# A nanobody on the helix and strand of acylphosphatase

The nanobody covered a patch of bacterial acylphosphatase where a helix lies beside a β-strand and the loop leading into it. This surface mixes hydrophobic side chains with acidic ones and offers backbone groups for hydrogen bonding.

Target sequence: MDLKVRKHIYFYGRVQGVGFRYYAVQKAGQLGLAGWVRNRYDGSVEMEVEGAETDIDQMILFLQNRTYIWIEDMRVKSMSLEGEYGFYEREDE

Starting nanobody: EVQLVESGGGLVQAGGSLRLFCAASGFTAIYYTTAWLRQAPGKRREWVAMINMDGTTYYADSVKDRFTISRDNAKNTVSLQMNSLKPEDTAIYFCAATISIDDINNPEFRHWGQGTQVTVSS

A model of the two together, with the target as the first chain:
């Protein structure tokens, strides 16, 4: 039984220009997660991600362990499922 | 709003045990490295135990094998079990959290609790 959650996440730190969105799309594809990722004006990365919570956790751990990504802080909010398929880069803010 | 609140401090006899709790709100603790640090009177604040996102734990040599850090994801709390307490363990104990650490020997934490007093009497 696959219990799904959806999270809205802001990543702060050295997270733009370091491959963050590329790695998020790659890993989300491997894990079967849905949602999107984009850069914001303030230098943060914004994501919505939907799927099994353990898979979401695995993606965040993967991103945290990239050599050039430096996450200083995160804000995570739960939200309603949207039931979408696929994980893609969204137009920047 | 990120908030860390410590509890469980108090007075205990040498050789005794005490369990500290750190309740996190405004963020999900599993995504952070969470640590216990302590500051004794007249001394610099030092980290004593840390737990990272993947569950790996680290201990200062002075508390190794006596203290155990653990995380309860359901309660969004981190705890410190302190056994075989010594008068030298007397300090204010702080819970702190950060996502990234660049120097394990001198870690910097972004979020801090206000501390809970632990006093170990002879």
């Amino acid at each position: 039984m696959d219990l799904k959650v959806r999270k809205h996440i802001y990543f702060y730190g050295r997270v733009q220009g370091v491959g963050f969105r590329y790695y998020a799309v790659q890993k989300a594809g491997q894990l079967g997660l849905a949602g999107w990722v984009r850069n914001r004006y303030d230098g943060s990365v914004e994501m919505e991600v939907e799927g099994a919570e353990t898979d979401i956790d695995q993606m965040i751990l993967f991103l945290q362990n990239r050599t050039y990504i430096w996450i200083e802080d995160m804000r995570v909010k739960s939200m309603s499922l949207e039931g979408e398929y696929g994980f893609y880069e969204r137009e920047d803010e | 709003e990120v908030q860390l609140v410590e509890s469980g401090g108090g007075l205990v006899q040498a050789g005794g045990s005490l369990r500290l709790f750190c309740a996190a709100s405004g963020f999900t603790a599993i995504y952070y490295t969470t640590a216990w640090l302590r500051q004794a009177p007249g001394k610099r604040r030092e980290w004593v135990a840390m737990i990272n996102m993947d569950g790996t734990t680290y201990y200062a040599d002075s508390v190794k094998d006596r203290f155990t850090i653990s995380r309860d994801n359901a309660k969004n709390t981190v705890s410190l079990q302190m056994n075989s307490l010594k008068p030298e363990d007397t300090a204010i104990y702080f819970c702190a959290a950060t996502i990234s650490i660049d120097d394990i020997n001198n870690p910097e934490f972004r979020h801090w609790g206000q501390g809970t007093q632990v006093t170990v009497s002879s």

Residues are numbered sequentially along each chain, without an antibody numbering scheme. All structures and outcomes were computed, and none was confirmed by experiment. Each step was compared with the working design, the best variant up to that point.

## CDR1 and CDR3 along the strand and loop

Step 1, Y31F/I99H, underperformed in silico. In CDR1, Y31 had hydrogen-bonded to target K7 and D57 while resting against I60, M74 and V76. In CDR3, I99 had lain against target Q64 and the stretch from I71 to M74. The variant could not be placed reliably on the target, and neither mutation could be blamed alone.

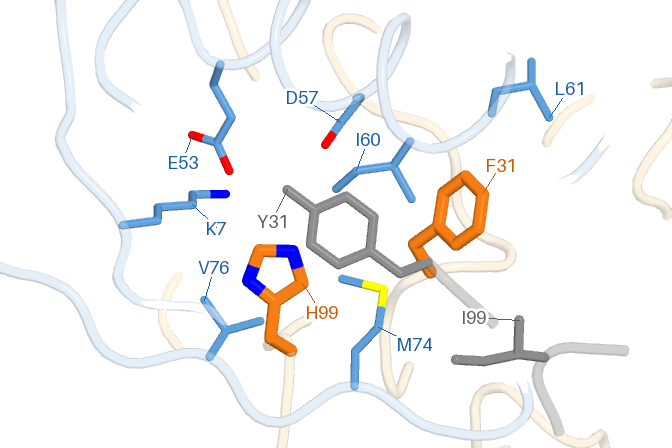
Y31F/I99H near target K7, D57, I60 and M74, with old side chains in gray, new ones in orange and target residues in blue. Only one of the repeated predictions is pictured each time, with dashes for its possible hydrogen bonds; the text goes by what most predictions agree on, which may be fewer bonds.

In step 2, S100A was computed to be unfavorable. The serine had touched target W70 and hydrogen-bonded to the backbone of I71. Alanine lacks the hydroxyl, a plausible cause, although the modelled complex was too uncertain to show it.

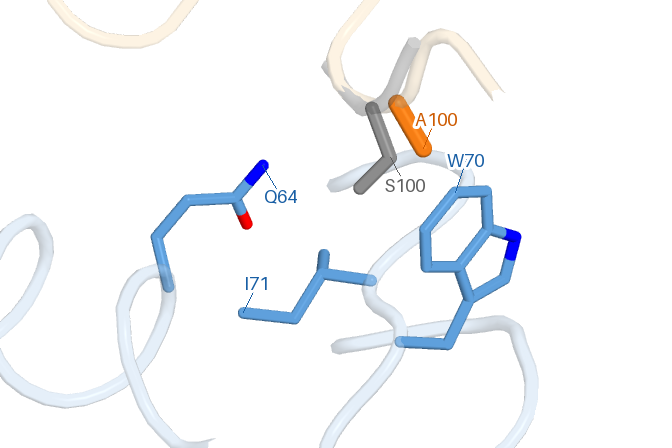
S100A beside target Q64, W70 and I71.

S100F, in step 3, was predicted to be harmful. A phenyl ring might in principle stack on target W70, but no dependable binding geometry emerged. Added bulk apparently did not substitute for a small polar group.

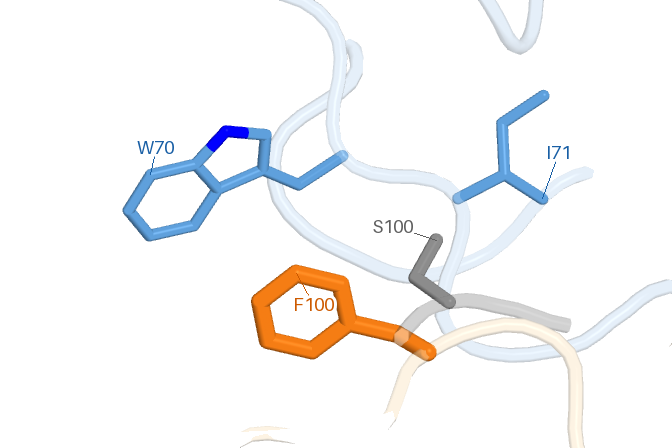
S100F beside target W70 and I71.

Step 4 introduced Y31V, which underperformed in silico. Its placement was unresolved, but valine has neither tyrosine's reach across target I60, M74 and V76 nor a hydroxyl for K7 and D57.

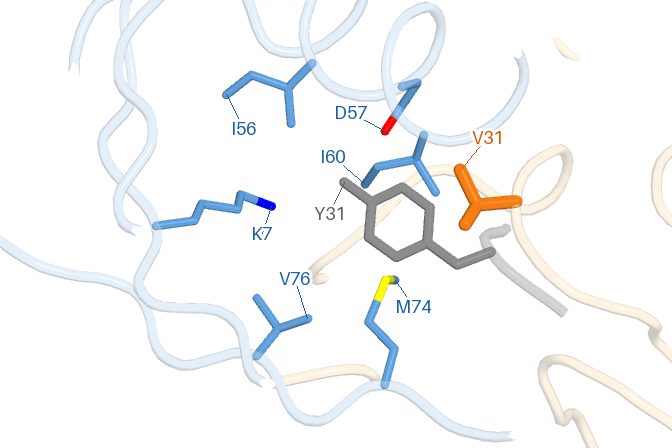
Y31V among target K7, D57, I60, M74 and V76.

## CDR2 against the helix

M53A, in step 5, was computed to be unfavorable. The methionine had rested on D57, I60 and L61 of the target helix. A methyl group would probably leave that surface uncovered, though the model gave no trustworthy arrangement.

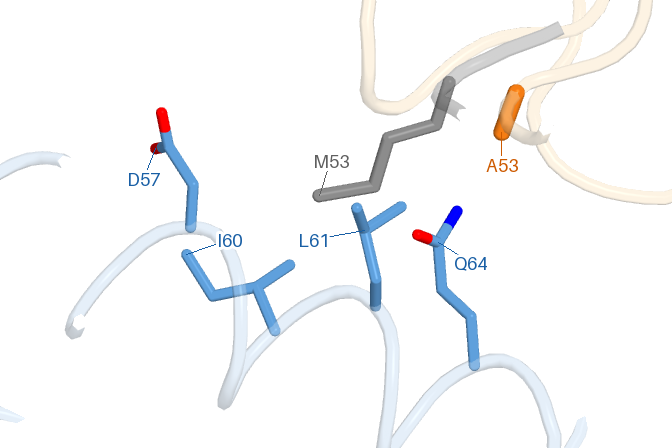
M53A facing target D57, I60 and L61.

Step 6 made the mutation M53L, predicted to be harmful. Again the complex was poorly defined. Leucine is hydrophobic like methionine but shorter and branched, which suggested that hydrophobicity alone was insufficient here.

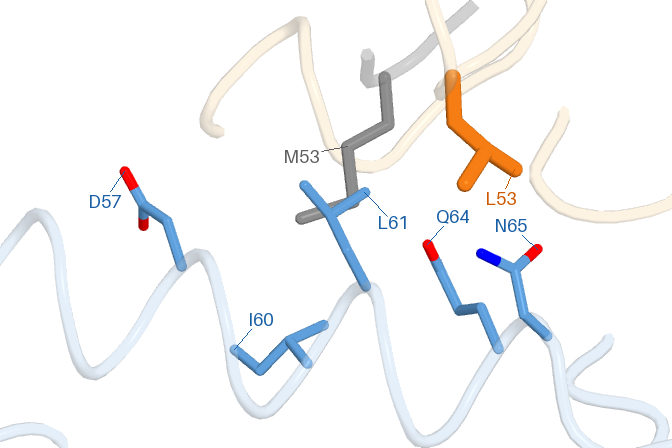
M53L facing target D57, I60, L61 and Q64.

## The central strand and the charged rim

In step 7, T98V/I99Y underperformed in silico. T98 had only grazed target E72, whereas I99 had nestled between Q64 and the strand. Tyrosine may have been too large for that space, but the pairing of mutations and an unreliable structure left the cause open. The starting sequence remained the working design.

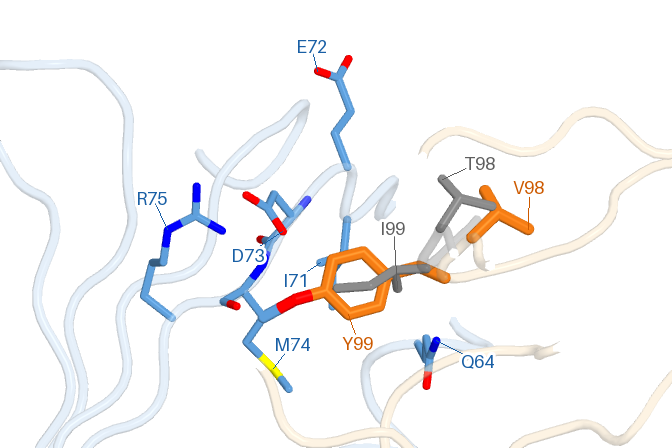
T98V/I99Y near target Q64, I71, E72, D73 and M74.

Step 8, I30K, outperformed the working design in silico by a wide margin. Isoleucine had scarcely reached target D57. Lysine lay against it and formed salt bridges with both E53 and D57. It also approached the like-charged target K7, but pairing with the helix's acids apparently outweighed that repulsion. I30K was carried forward.

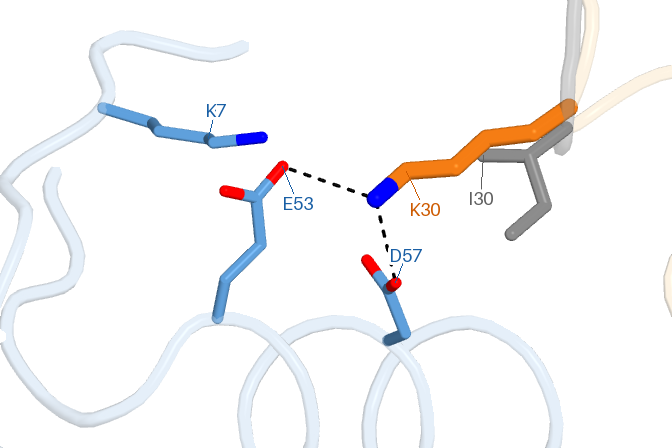
I30K near target K7, E53 and D57.

I99K, in step 9, was computed to be strongly unfavorable. Lysine hydrogen-bonded to target Q64 and still touched I71, E72 and M74, but it no longer packed against Q64 or D73. Binder H111 also lost its hydrogen bond to target D73. Despite the nearby acids, this site seemed to prefer a compact hydrophobic group.

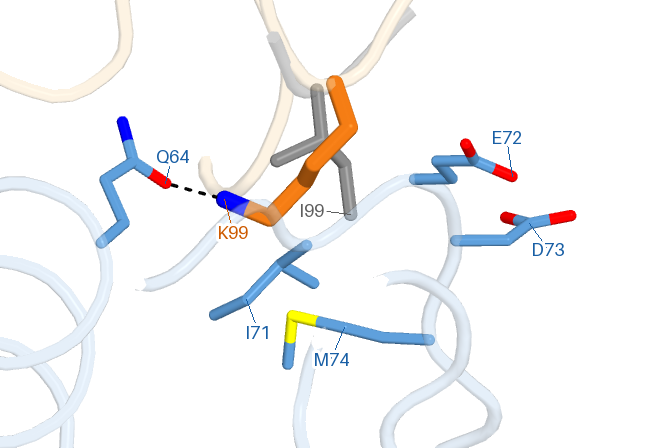
I99K among target Q64, I71, E72, D73 and M74.

Step 10 tested S100V, which was predicted to be harmful. Valine made nonpolar contact with target W70 and I71 but gave up the hydrogen bond to the I71 backbone. Alanine, phenylalanine and valine all lack serine's hydroxyl, making its loss the simplest shared explanation.

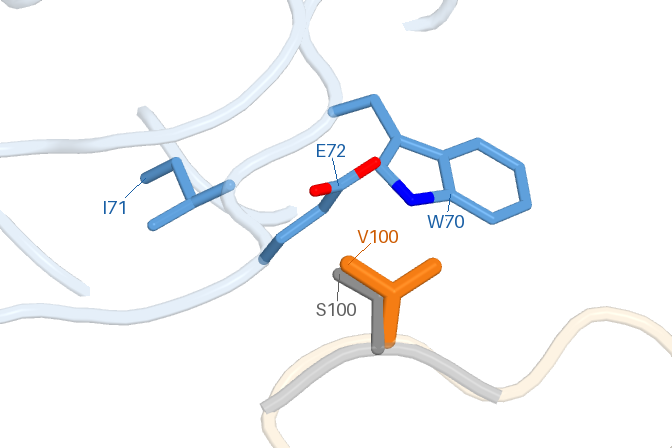
S100V beside target W70, I71 and E72.

With I99L, step 11 underperformed badly in silico. Leucine kept the backbone hydrogen bond to target Q64 and most of isoleucine's packing, except against E72. Elsewhere, binder Y31 lost its hydrogen bond to target K7, and binder M53 its contact with D57. Moving a side-chain branch may thus have shifted how the whole nanobody sat.

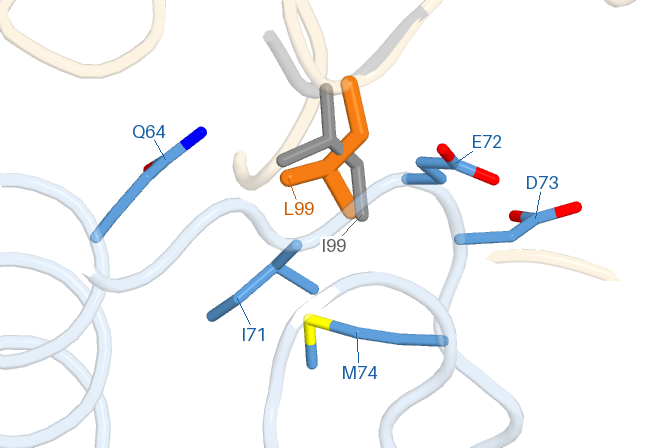
I99L among target Q64, I71, E72, D73 and M74.

Step 12 combined T28E/N105R and was computed to be favorable. T28 had only brushed target V76, while the glutamate formed a salt bridge with K7, albeit close to the acidic E53. Binder position 105 made no consistent target contact before or after, and binder M53 lost contact with target D57. The salt bridge was a plausible source of the gain, but neither mutation was tested alone. Both joined the working design.

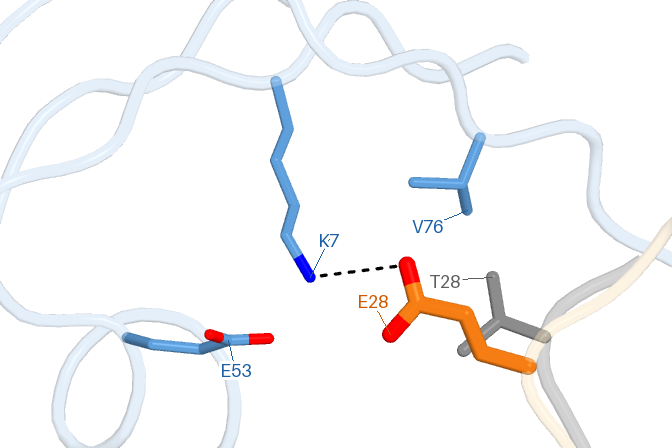
T28E near target K7, E53 and V76.

## The helix face and the strand edge

Step 13 applied M53L to this background, where it was predicted to be very harmful. Methionine had covered target I60 and L61, whereas leucine touched L61 and Q64. It thus exchanged a hydrophobic partner for a polar one to which its side chain could not hydrogen-bond, which may explain the cost.

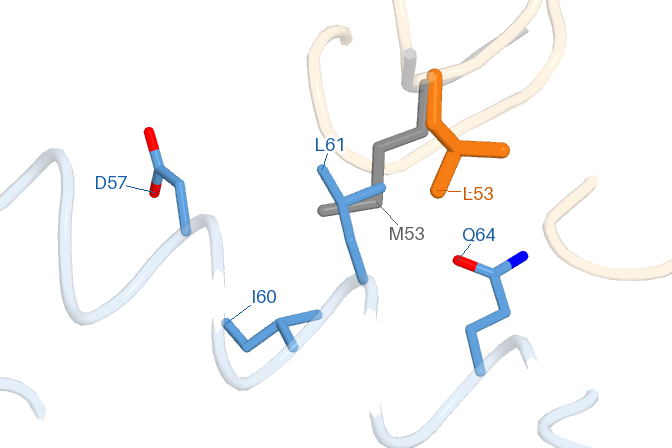
M53L against target I60, L61 and Q64.

Y32L, in step 14, was computed to be highly unfavorable. The tyrosine had hydrogen-bonded to target D73 and the backbone of M74. Leucine's side chain can do neither, a likely reason, although no credible complex was available to inspect.

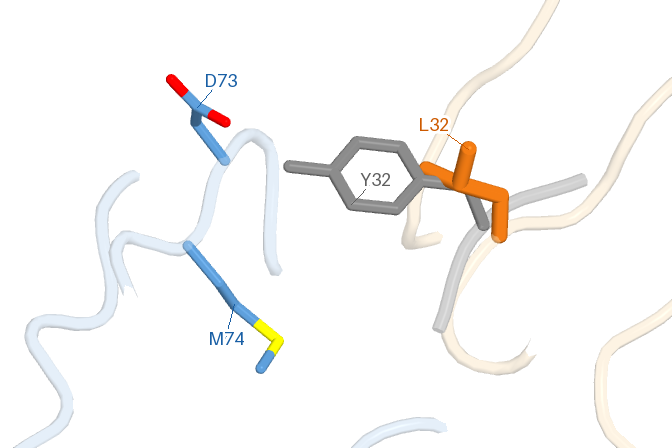
Y32L beside target D73 and M74.

In step 15, K30H/R110K greatly underperformed in silico. Histidine, shorter than lysine and mostly neutral, lost the salt bridges to target E53 and D57, and binder Y31 also let go of D57. In CDR3, K110 kept arginine's salt bridge to target E72 but not its hydrogen bond to that residue's backbone or its packing against D73. New contacts, from binder Y32 to target D73 and binder M53 to target D57, evidently did not compensate. Either mutation could have contributed.

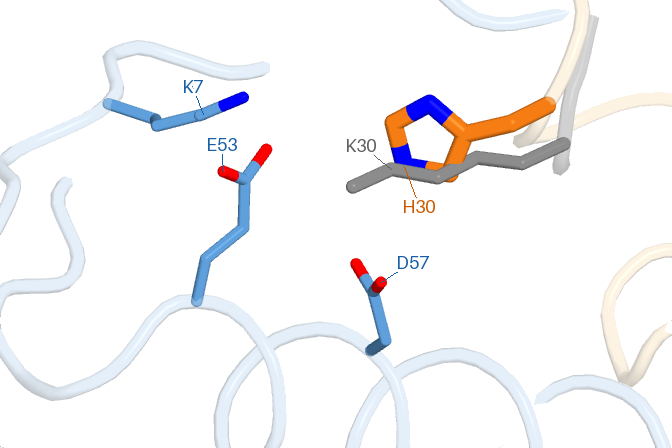
K30H near target K7, E53 and D57.

Step 16, M53Q, was predicted to be helpful. Glutamine gave up target I60, stayed against L61 and formed a hydrogen bond with Q64. Target Q64 also changed backbone partners, from binder I99 to Y31. Glutamine has roughly methionine's reach, which alanine and leucine lack, and its polar tip probably suited this part of the helix. M53Q entered the working design.

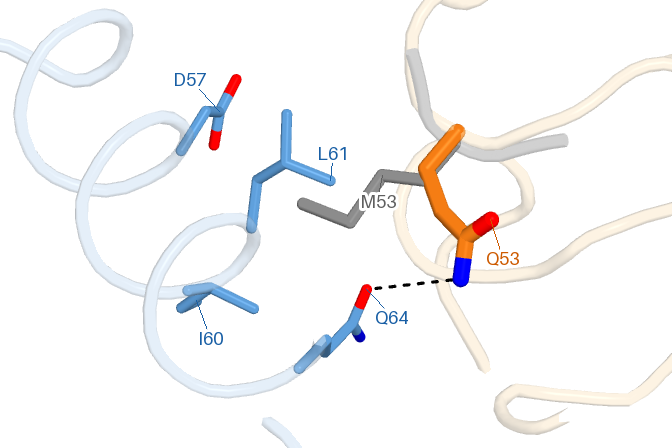
M53Q against target I60, L61 and Q64.

Y32I/D102S, in step 17, was computed to be markedly unfavorable. It removed the tyrosine that had bonded to target D73 and M74, along with the aspartate that had leaned on W70. The variant's position on the target was uncertain. The result resembled that of Y32L, but the share due to D102S could not be separated.

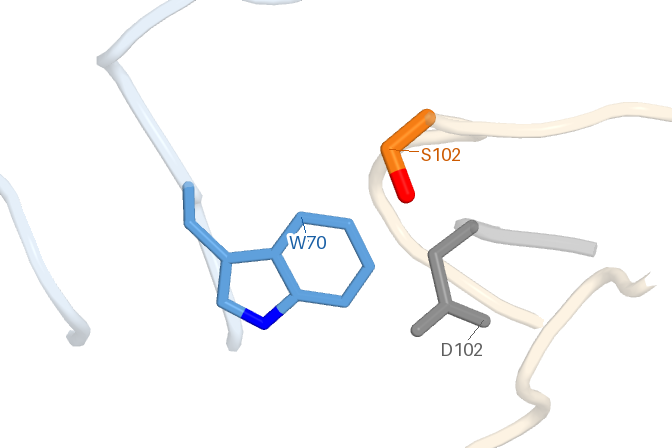
D102S beside target W70.

## The whole interface

The best design carried T28E/I30K/M53Q/N105R. It far outperformed the starting nanobody in silico, and its interface was modelled with confidence.

Final nanobody: EVQLVESGGGLVQAGGSLRLFCAASGFEAKYYTTAWLRQAPGKRREWVAMINQDGTTYYADSVKDRFTISRDNAKNTVSLQMNSLKPEDTAIYFCAATISIDDIRNPEFRHWGQGTQVTVSS

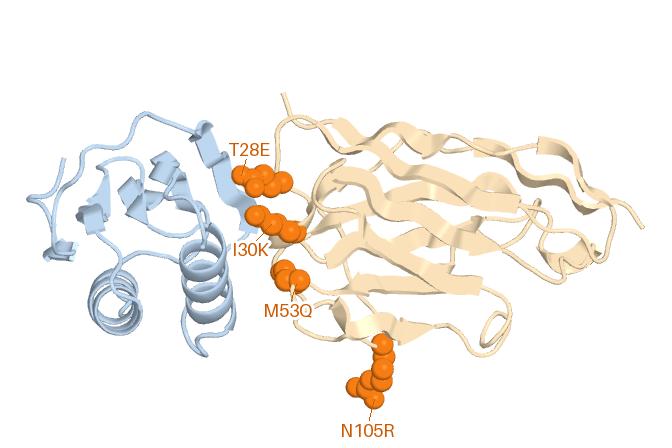
The final complex, with the target in pale blue, the binder in pale orange and side chains that differ from the start as orange spheres.

At the centre of the interface, the predictions favored tyrosines at binder positions 31 and 32, the first spanning the target's helix and strand and the second hydrogen-bonding to D73 and M74. In CDR3 they favored isoleucine at 99 and a small hydroxyl-bearing side chain at 100, next to the target's I71 backbone. Binder D102, R110 and H111 added contacts with target W70, E72 and D73, but were never varied alone.

Around that centre, the predictions favored complementary charges and hydrogen bonds: lysine at 30 for target E53 and D57, and glutamine at 53 for target Q64. Glutamate at 28, facing target K7, was supported only in combination with N105R. The changes to avoid, by these predictions, were aliphatic replacements for either tyrosine, nonpolar residues at 100, shorter hydrophobic side chains at 53, and a charge or even a change of branching at 99.